The target is a bacterial OmpA-like domain-containing protein.

Target sequence: MIDRLTVRVNFDTDKAVIRKADTGELQKAIAFVKKYPGYDISIEGHTDNVGKDKYNQALSERRAAAVKKYLVENGAANADKIKPTGYGKTRPIADNKTAEGKFRNRRVEILILSE

Starting antibody Fv (heavy chain H: and light chain L:, each numbered sequentially): VH: QVQLVQSGAEVKKPGSSVKVSCKASGGNFRKAVIGWVRQAPGQGLEWVGSVVVLPGITNYARKFQGRVTITADKSSNIAYMELTSLRFEDTAVYYCARYEKPRSPDGRTSRDLAMIVWGQGTTVTVSS VL: QSALTQPPSASGSPGQSVTISCTGTYNDIGRYNYVSWYQQHAGKVPKLMIFEDSERLSGVPDRFSGSKSGNTASLTVSGLQAEDEADYYCSSRNSANTDLVFGGGTKLTVL

In silico complex, binder last:
Amino acid sequence: MIDRLTVRVNFDTDKAVIRKADTGELQKAIAFVKKYPGYDISIEGHTDNVGKDKYNQALSERRAAAVKKYLVENGAANADKIKPTGYGKTRPIADNKTAEGKFRNRRVEILILSE
Amino acid sequence: QVQLVQSGAEVKKPGSSVKVSCKASGGNFRKAVIGWVRQAPGQGLEWVGSVVVLPGITNYARKFQGRVTITADKSSNIAYMELTSLRFEDTAVYYCARYEKPRSPDGRTSRDLAMIVWGQGTTVTVSS
Amino acid sequence: QSALTQPPSASGSPGQSVTISCTGTYNDIGRYNYVSWYQQHAGKVPKLMIFEDSERLSGVPDRFSGSKSGNTASLTVSGLQAEDEADYYCSSRNSANTDLVFGGGTKLTVL
């Protein structure tokens, strides 16, 4: 991994639809990816610990795919350069016992990959 | 294989600047990531910064932001680190290193990069 | 920023096992960053030994092993030999950005 950006997109419950309020975060994602033309990209979806493992896995997969679709539709990178993956609740970055920690865990990570 | 050869030792006065070169041979320099690490006498390793050669994106340790500039010349395969407003505590050996994907004995490669190929080091001495 | 904390020294007799710790501040060793271990003999350039917390680089003796638990990474040298006497540094990327950090280093002495 050469570089990483954390994107906090506030998806509606059970949804993976990009909201108008999240376009600012996603413009940062577009700018970030455009700095690295021709690199392979990994998009990781993550959840907090609320809900069952299977539910969170599927939700994180759909959220990663939605961010990929947004980047491709806005010309940031070719679809064949982007691999979306969901990690459900298995990769927390903060304490899931607090509201602040749960908020930090509800995220998408964009990774620029080396050859 | 990739080799990194650095410029010779430098003696500088406080307040001046130094520019250390790192010439790469072998490998694909245009797609390289070159890091810079320093080591003061008797001290540990300290990361200074890096450059992704194409497209020339740099990252600097916060301690050095505002005083360091890392560049790469794709045509000559040379990376540079320039440190300005030199202080006595900048006296160190400065290494360049190429990041590569490490490989395990069974052939597995890393998702991440590590500094595998190192230059021989350049001694910079800041004295009055 | 966060520094990785290592003991300044460690020692053992030939044939023994020694473990060197590396502790991050505020989850700097967490899931975003893999820990690497470097060996540096006196007067030599550093050499990568362990990557991805526990993976041994090709050509490194299998008596070197790495592990990670919580905010602490560990390098274990089993069957200690005279040539293992060196300085050892852990490294990782800072969890707040892409900056690389090194631990302060551990001088391993073989008694």

All structures and binding changes here are computed predictions, not experimental observations.

## Candidate 1

L:p.Ser95Gly + L:p.Asn97Ile, both in CDR-L3, is predicted to be neutral. Neither original residue holds a steady contact. L:Gly95 adds none and L:Ile97 only grazes target Ile2 and Asp3, so little changes at the interface. The starting Fv remains the working design.

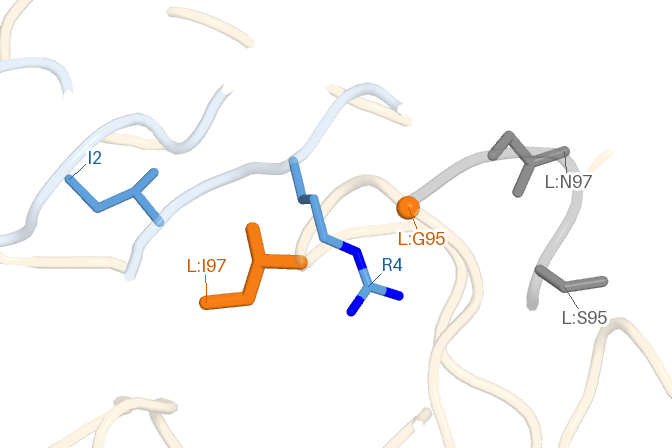
L:p.Ser95Gly + L:p.Asn97Ile near target Ile2 and Arg4, with the old binder overlaid on the new pose; close-ups show old side chains in gray, new ones in orange and target residues in blue. Each close-up shows one of several predicted models, with close polar atoms joined by dashes; the text counts only contacts that most of the models share.

## Candidate 2

L:p.Arg31Tyr + L:p.Tyr32Glu, in CDR-L1, gives a predicted loss and is dropped. L:Arg31 has no stable contact, while L:Tyr32 rests against Ile93 in a target loop. Glutamate may be a poor partner for that hydrocarbon side chain, but the variant has no reliable pose to confirm this.

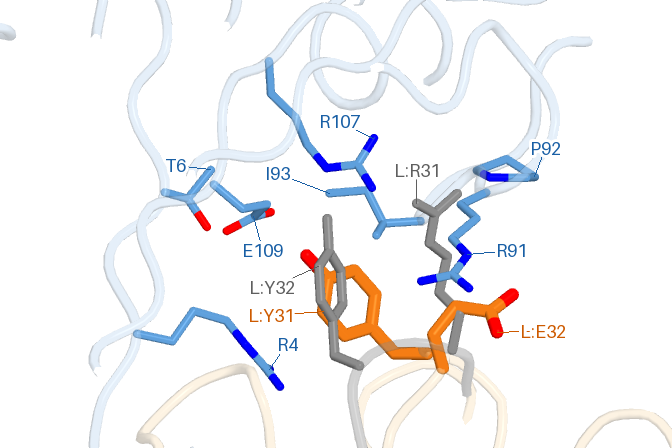
L:p.Arg31Tyr + L:p.Tyr32Glu overlaid on the earlier pose, near target Arg4, Ile93, Arg107 and Glu109.

## Candidate 3

H:p.Asp112Tyr + L:p.Arg93Lys + L:p.Thr98Ser is predicted to bind worse and is set aside. H:Asp112 in CDR-H3 only brushes target Met1, and the CDR-L3 residues make no lasting contact. With the new pose uncertain, the contacts do not explain the loss.

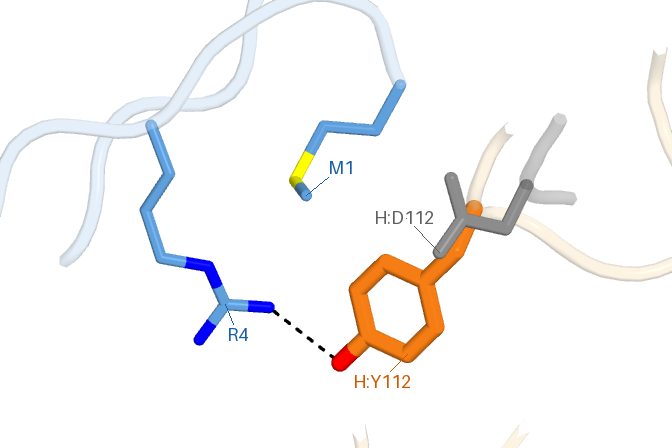
H:p.Asp112Tyr beside target Met1 and Arg4.

## Candidate 4

For H:p.Lys101Val + H:p.Leu113Lys + L:p.Arg93Lys, the predicted loss is large. H:Lys101 and H:Leu113, in CDR-H3, both lie against target Ser114, near the C-terminus. Shortening one and charging the other may disrupt that fit, though no dependable pose emerges. The working design stands.

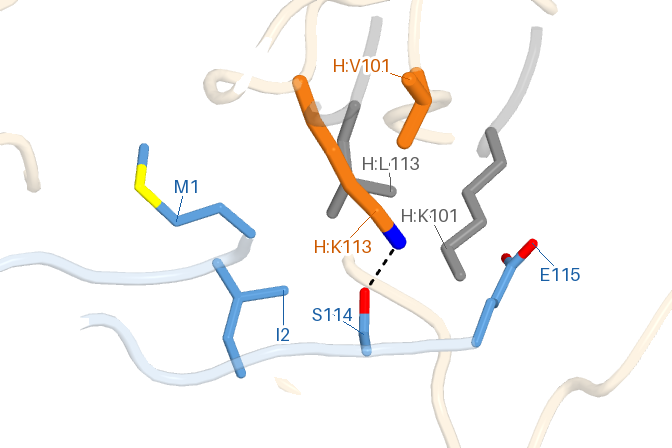
H:p.Lys101Val + H:p.Leu113Lys near target Met1, Ile2, Ser114 and Glu115.

## Candidate 5

H:p.Val33Tyr + L:p.Tyr32Asn is computed to be unfavorable and is not kept. It alters the hydrophobic contacts of H:Val33 (CDR-H1) with target Ile2 and of L:Tyr32 with target Ile93. Both replacements are more polar, which could matter, but the pose is unresolved and either might be responsible.

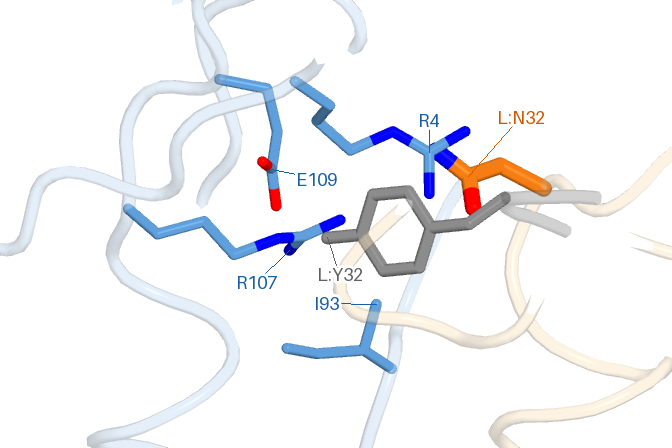
L:p.Tyr32Asn overlaid on the earlier pose, near target Arg4, Ile93, Arg107 and Glu109.

## Candidate 6

H:p.Asp112Asn + L:p.Arg93Asn is predicted to leave binding about the same. H:Asn112 skims target Met1 as the aspartate does, and L:Asn93 stays out of steady contact. Elsewhere, L:Ser95 gains a hydrogen bond to target Arg4 and L:Ala96 meets target Asp3, while H:Val33 loses target Ile2. These shifts may cancel, and the working design is unchanged.

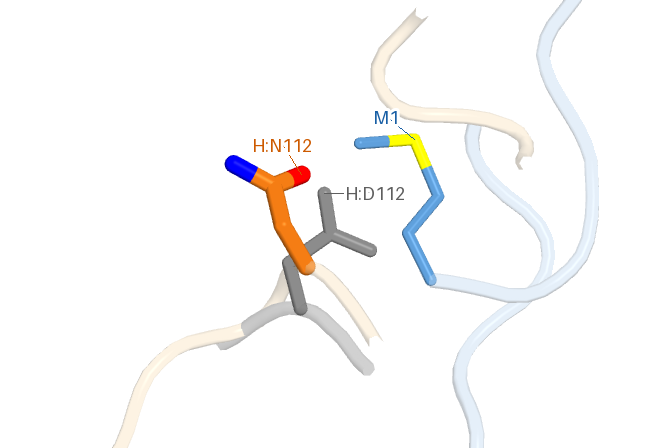
H:p.Asp112Asn beside target Met1.

## Candidate 7

H:p.Leu113Tyr + L:p.Tyr32Phe is predicted to be strongly deleterious and is discarded. The light-chain mutation removes only a hydroxyl, whereas the heavy-chain one puts a bulky ring where leucine meets target Ser114. Crowding there is plausible, but the model cannot place the variant with confidence.

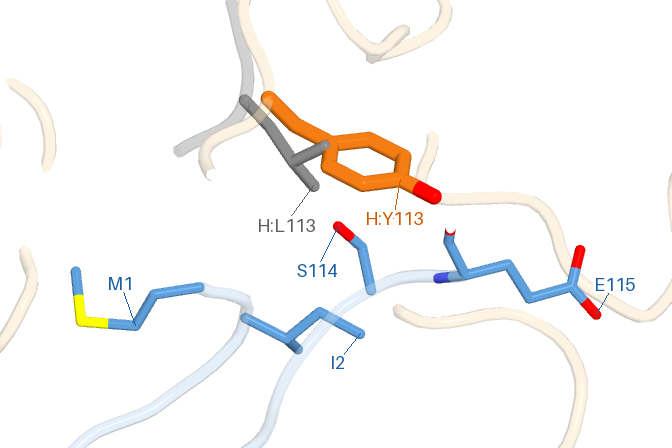
H:p.Leu113Tyr overlaid on the earlier pose, near target Met1, Ile2, Ser114 and Glu115.

## Candidate 8

H:p.Leu113Arg + L:p.Asn27Gly + L:p.Arg93Lys is predicted to bind far worse and is also left behind. Of the original residues, only H:Leu113 has a steady contact, with target Ser114; L:Asn27 in CDR-L1 has none. The pose is unreliable, but candidates 4 and 7 also suggest that this heavy-chain position resists long or bulky side chains.

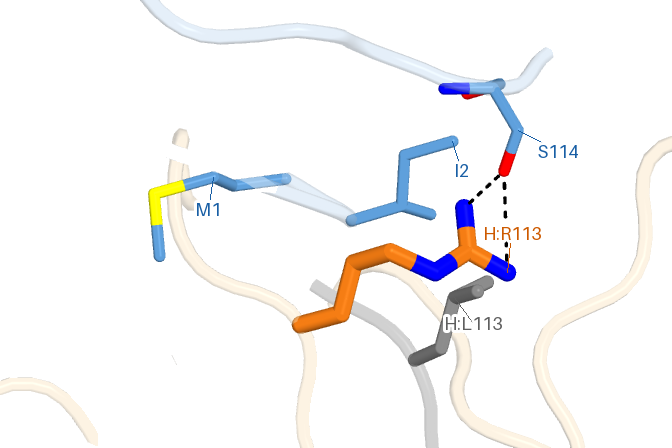
H:p.Leu113Arg near target Met1, Ile2 and Ser114.

## Candidate 9

A predicted loss follows H:p.Ile57Leu + L:p.Tyr32Arg, so neither is carried forward. H:Ile57 in CDR-H2 sits against target Lys35 and Tyr36, at the end of a helix. Leucine changes the branching there, while arginine brings charge to the contact with target Ile93. Without a trustworthy pose, the cause stays open.

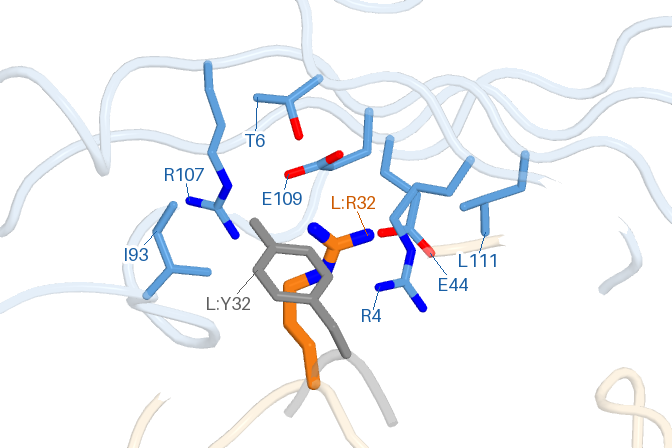
L:p.Tyr32Arg overlaid on the earlier pose, near target Arg4, Ile93, Arg107 and Glu109.

## Candidate 10

L:p.Tyr32Phe + L:p.Thr98Tyr is computed to be unfavorable and is dropped. Phenylalanine retains the ring that meets target Ile93, and L:Thr98 has no steady contact to lose. The earlier contacts offer no explanation, and the new pose is uncertain. The loss is milder than in candidate 7, which shares L:Phe32, adding to suspicion of H:Tyr113.

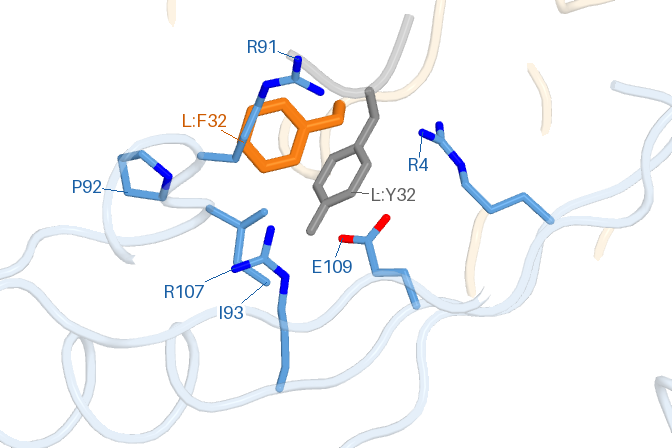
L:p.Tyr32Phe near target Arg4, Ile93, Arg107 and Glu109.

## Candidate 11

H:p.Lys31Glu + L:p.Arg31Tyr produces a large predicted loss and is rejected. H:Lys31 in CDR-H1 lies against target Glu115 and forms a salt bridge with it. Reversing its charge would turn attraction into repulsion. That is the likeliest cause, although the variant has no settled pose and the light-chain mutation may contribute.

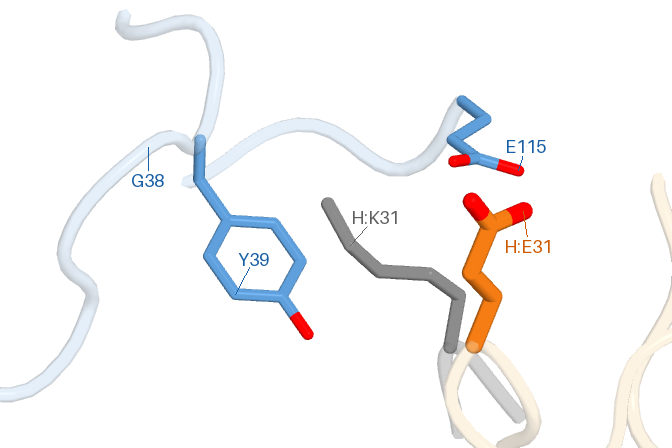
H:p.Lys31Glu overlaid on the earlier pose, near target Gly38, Tyr39 and Glu115.

## Candidate 12

H:p.Leu113Asp + L:p.Tyr32Ile + L:p.Asn97Ile gives a predicted gain and becomes the working design. Where leucine merely rests on target Ser114, H:Asp113 hydrogen-bonds to it. It also bonds to the backbone of target Met1, including through its own backbone, so a short acceptor bridges both ends of the target chain.

L:Ile32 has no steady hold on target Ile93, and L:Ile97 only brushes target Asp3 and Arg4. The aspartate is therefore the most plausible source of the gain, though it is not tested alone.

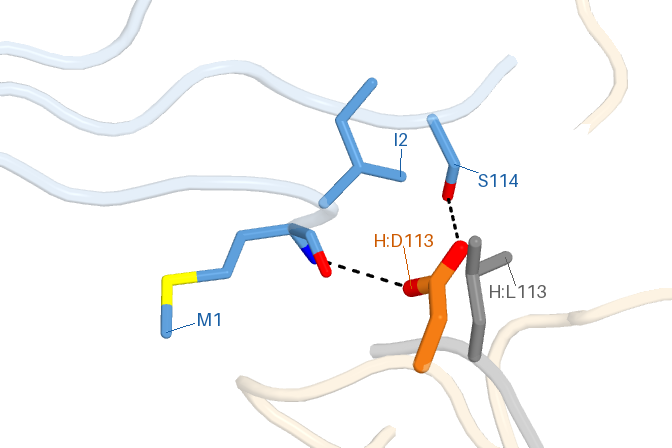
H:p.Leu113Asp near target Met1, Ile2 and Ser114.

## Candidate 13

H:p.Val33Trp + L:p.Ile97Gln is predicted to bind better and is adopted. H:Trp33 keeps the contact with target Ile2 and offers a broader surface. Its predicted success argues against size alone as the problem in candidate 5. L:Gln97 turns a glancing contact into packing and a hydrogen bond with target Arg4, a natural partner for an amide oxygen.

L:Arg93 also gains hydrogen bonds to the backbone of target Met1 and Ile2, while H:Asp113 loses its backbone-to-backbone bond with Met1. Either mutation could underlie the gain.

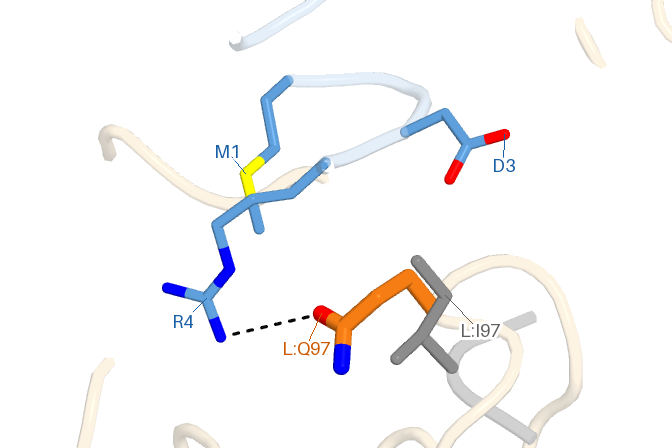
L:p.Ile97Gln near target Met1, Asp3 and Arg4.

## Candidate 14

H:p.Ile57Val + L:p.Ile32Leu is predicted to be deleterious, and candidate 13 remains the working design. H:Val57 still meets target Lys35 and Tyr36. L:Leu32 rests on target Ile93, as L:Ile32 does in the working design's current pose. The contacts do not account for the loss, though the smaller valine may fill the site less well.

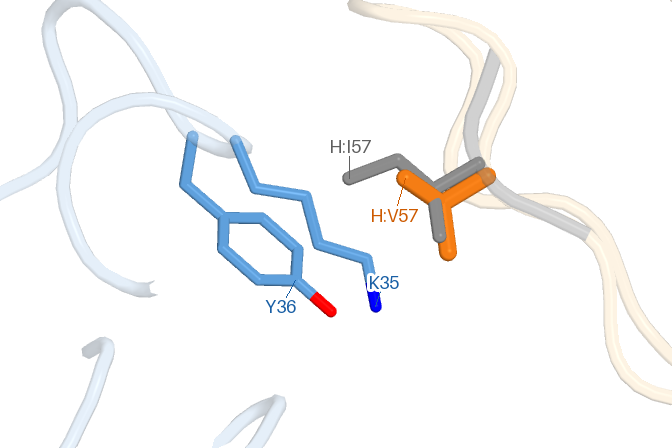
H:p.Ile57Val against target Lys35 and Tyr36.

## Candidate 15

With H:p.Trp33Phe + L:p.Arg93Lys + L:p.Ala96Phe, the Fv is predicted to bind worse, so the working design stays. H:Phe33 retains target Ile2, and L:Phe96 gives up alanine's faint contact with target Asp3.

The clearest change is at L:Arg93, which lies against target Met1 and hydrogen-bonds to the backbone of Met1 and Ile2. Lysine hardly reaches Met1. Arginine's longer reach and broad hydrogen-bonding head probably matter, although the other mutations may share the cost.

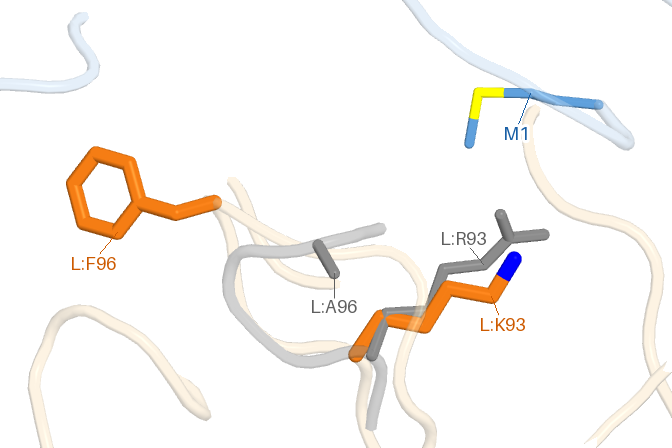
L:p.Arg93Lys + L:p.Ala96Phe near target Met1, with the old binder overlaid on the new pose.

## Candidate 16

H:p.Arg111Ile + H:p.Asp112Tyr, in CDR-H3, is computed to be favorable and becomes the working design. H:Arg111 forms a salt bridge with target Glu44 but sits close to the like charge of target Arg91. Isoleucine gives up both, keeps the backbone bond to target Met1 and settles against target Leu113. H:Tyr112 packs against Met1, which aspartate scarcely reaches.

Hydrophobic contact and reduced repulsion appear to outweigh the lost salt bridge. L:Ile32 also leaves target Ile93, and L:Arg93 loses its bond to target Ile2. H:Tyr112 is part of the predicted loss in candidate 3, so its value may depend on the accompanying residues.

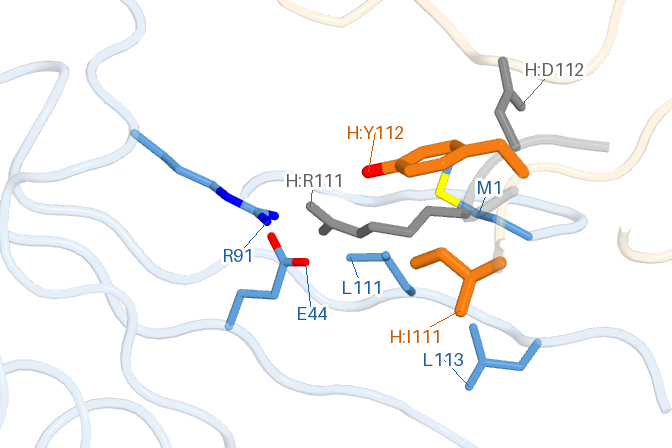
H:p.Arg111Ile + H:p.Asp112Tyr among target Met1, Glu44, Arg91, Leu111 and Leu113.

## Candidate 17

H:p.Asn28His + H:p.Asp113Lys brings a large predicted loss and is not retained. H:Asn28 in CDR-H1 hydrogen-bonds to target Glu115, and H:Asp113 to target Ser114 and the Met1 backbone. Lysine's long, positive side chain cannot accept hydrogen bonds as aspartate does. No firm pose separates the mutations, but the result echoes candidates 4 and 8.

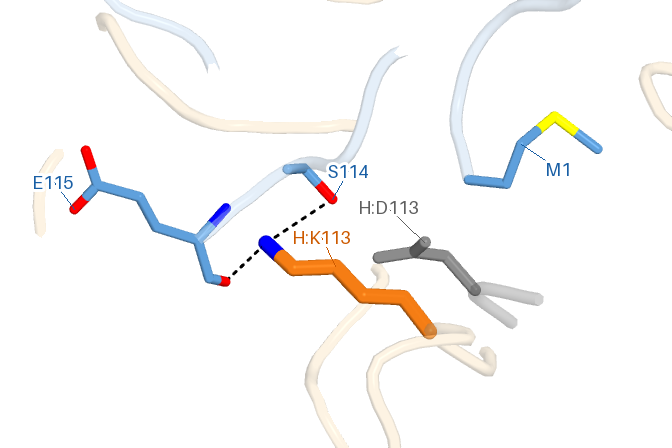
H:p.Asp113Lys near target Met1, Ser114 and Glu115.

## The resulting design

Candidate 16 is the best overall and is predicted to bind far better than the starting Fv, with a moderately confident interface. It carries H:p.Val33Trp + H:p.Arg111Ile + H:p.Asp112Tyr + H:p.Leu113Asp + L:p.Tyr32Ile + L:p.Asn97Gln.

Final sequence: VH: QVQLVQSGAEVKKPGSSVKVSCKASGGNFRKAWIGWVRQAPGQGLEWVGSVVVLPGITNYARKFQGRVTITADKSSNIAYMELTSLRFEDTAVYYCARYEKPRSPDGRTSIYDAMIVWGQGTTVTVSS VL: QSALTQPPSASGSPGQSVTISCTGTYNDIGRINYVSWYQQHAGKVPKLMIFEDSERLSGVPDRFSGSKSGNTASLTVSGLQAEDEADYYCSSRNSAQTDLVFGGGTKLTVL

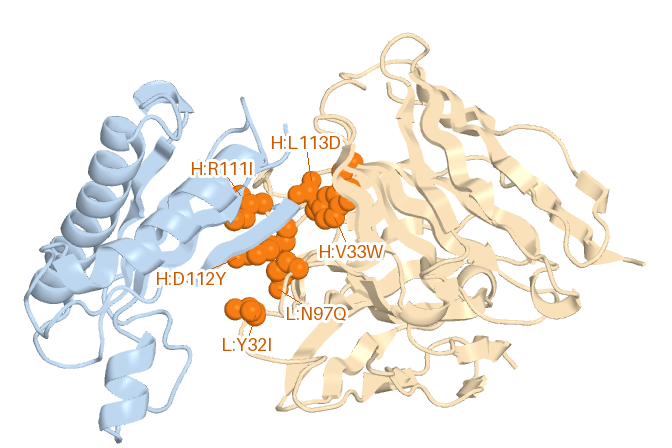
The final complex, with the target in pale blue, the binder in pale orange and side chains that differ from the start as orange spheres.

## What the predictions favor

The predictions favor a binder that holds both ends of the target chain. Since no mutation is tested alone, the preferences at each position are inferences.

At the target's N-terminus, they favor large hydrophobic surfaces: H:Trp33, alongside H:Val52, on Ile2, and H:Tyr112 on Met1. The Met1 backbone takes hydrogen bonds from the H:Ile111 backbone, H:Asp113 and L:Arg93. L:Gln97 supplies an amide near this segment, although in the final pose it rests on Met1 instead of bonding to Arg4.

At the target's C-terminus, they favor the short acceptor H:Asp113 together with H:Lys101 at Ser114, and positive H:Lys31 with the donor H:Asn28 at Glu115. Nonpolar H:Ile111 suits target Leu113 and avoids placing a positive charge near target Arg91. H:Ile57 is worth keeping against target Lys35 and Tyr36. L:Ile32 is the only replacement at its position to accompany a predicted gain, but its contacts shift between poses.

The choices to avoid are lysine, arginine or tyrosine at H:113 and glutamate at H:31, all of which accompany large predicted losses. Lysine at L:93 also appears only in candidates predicted to bind worse.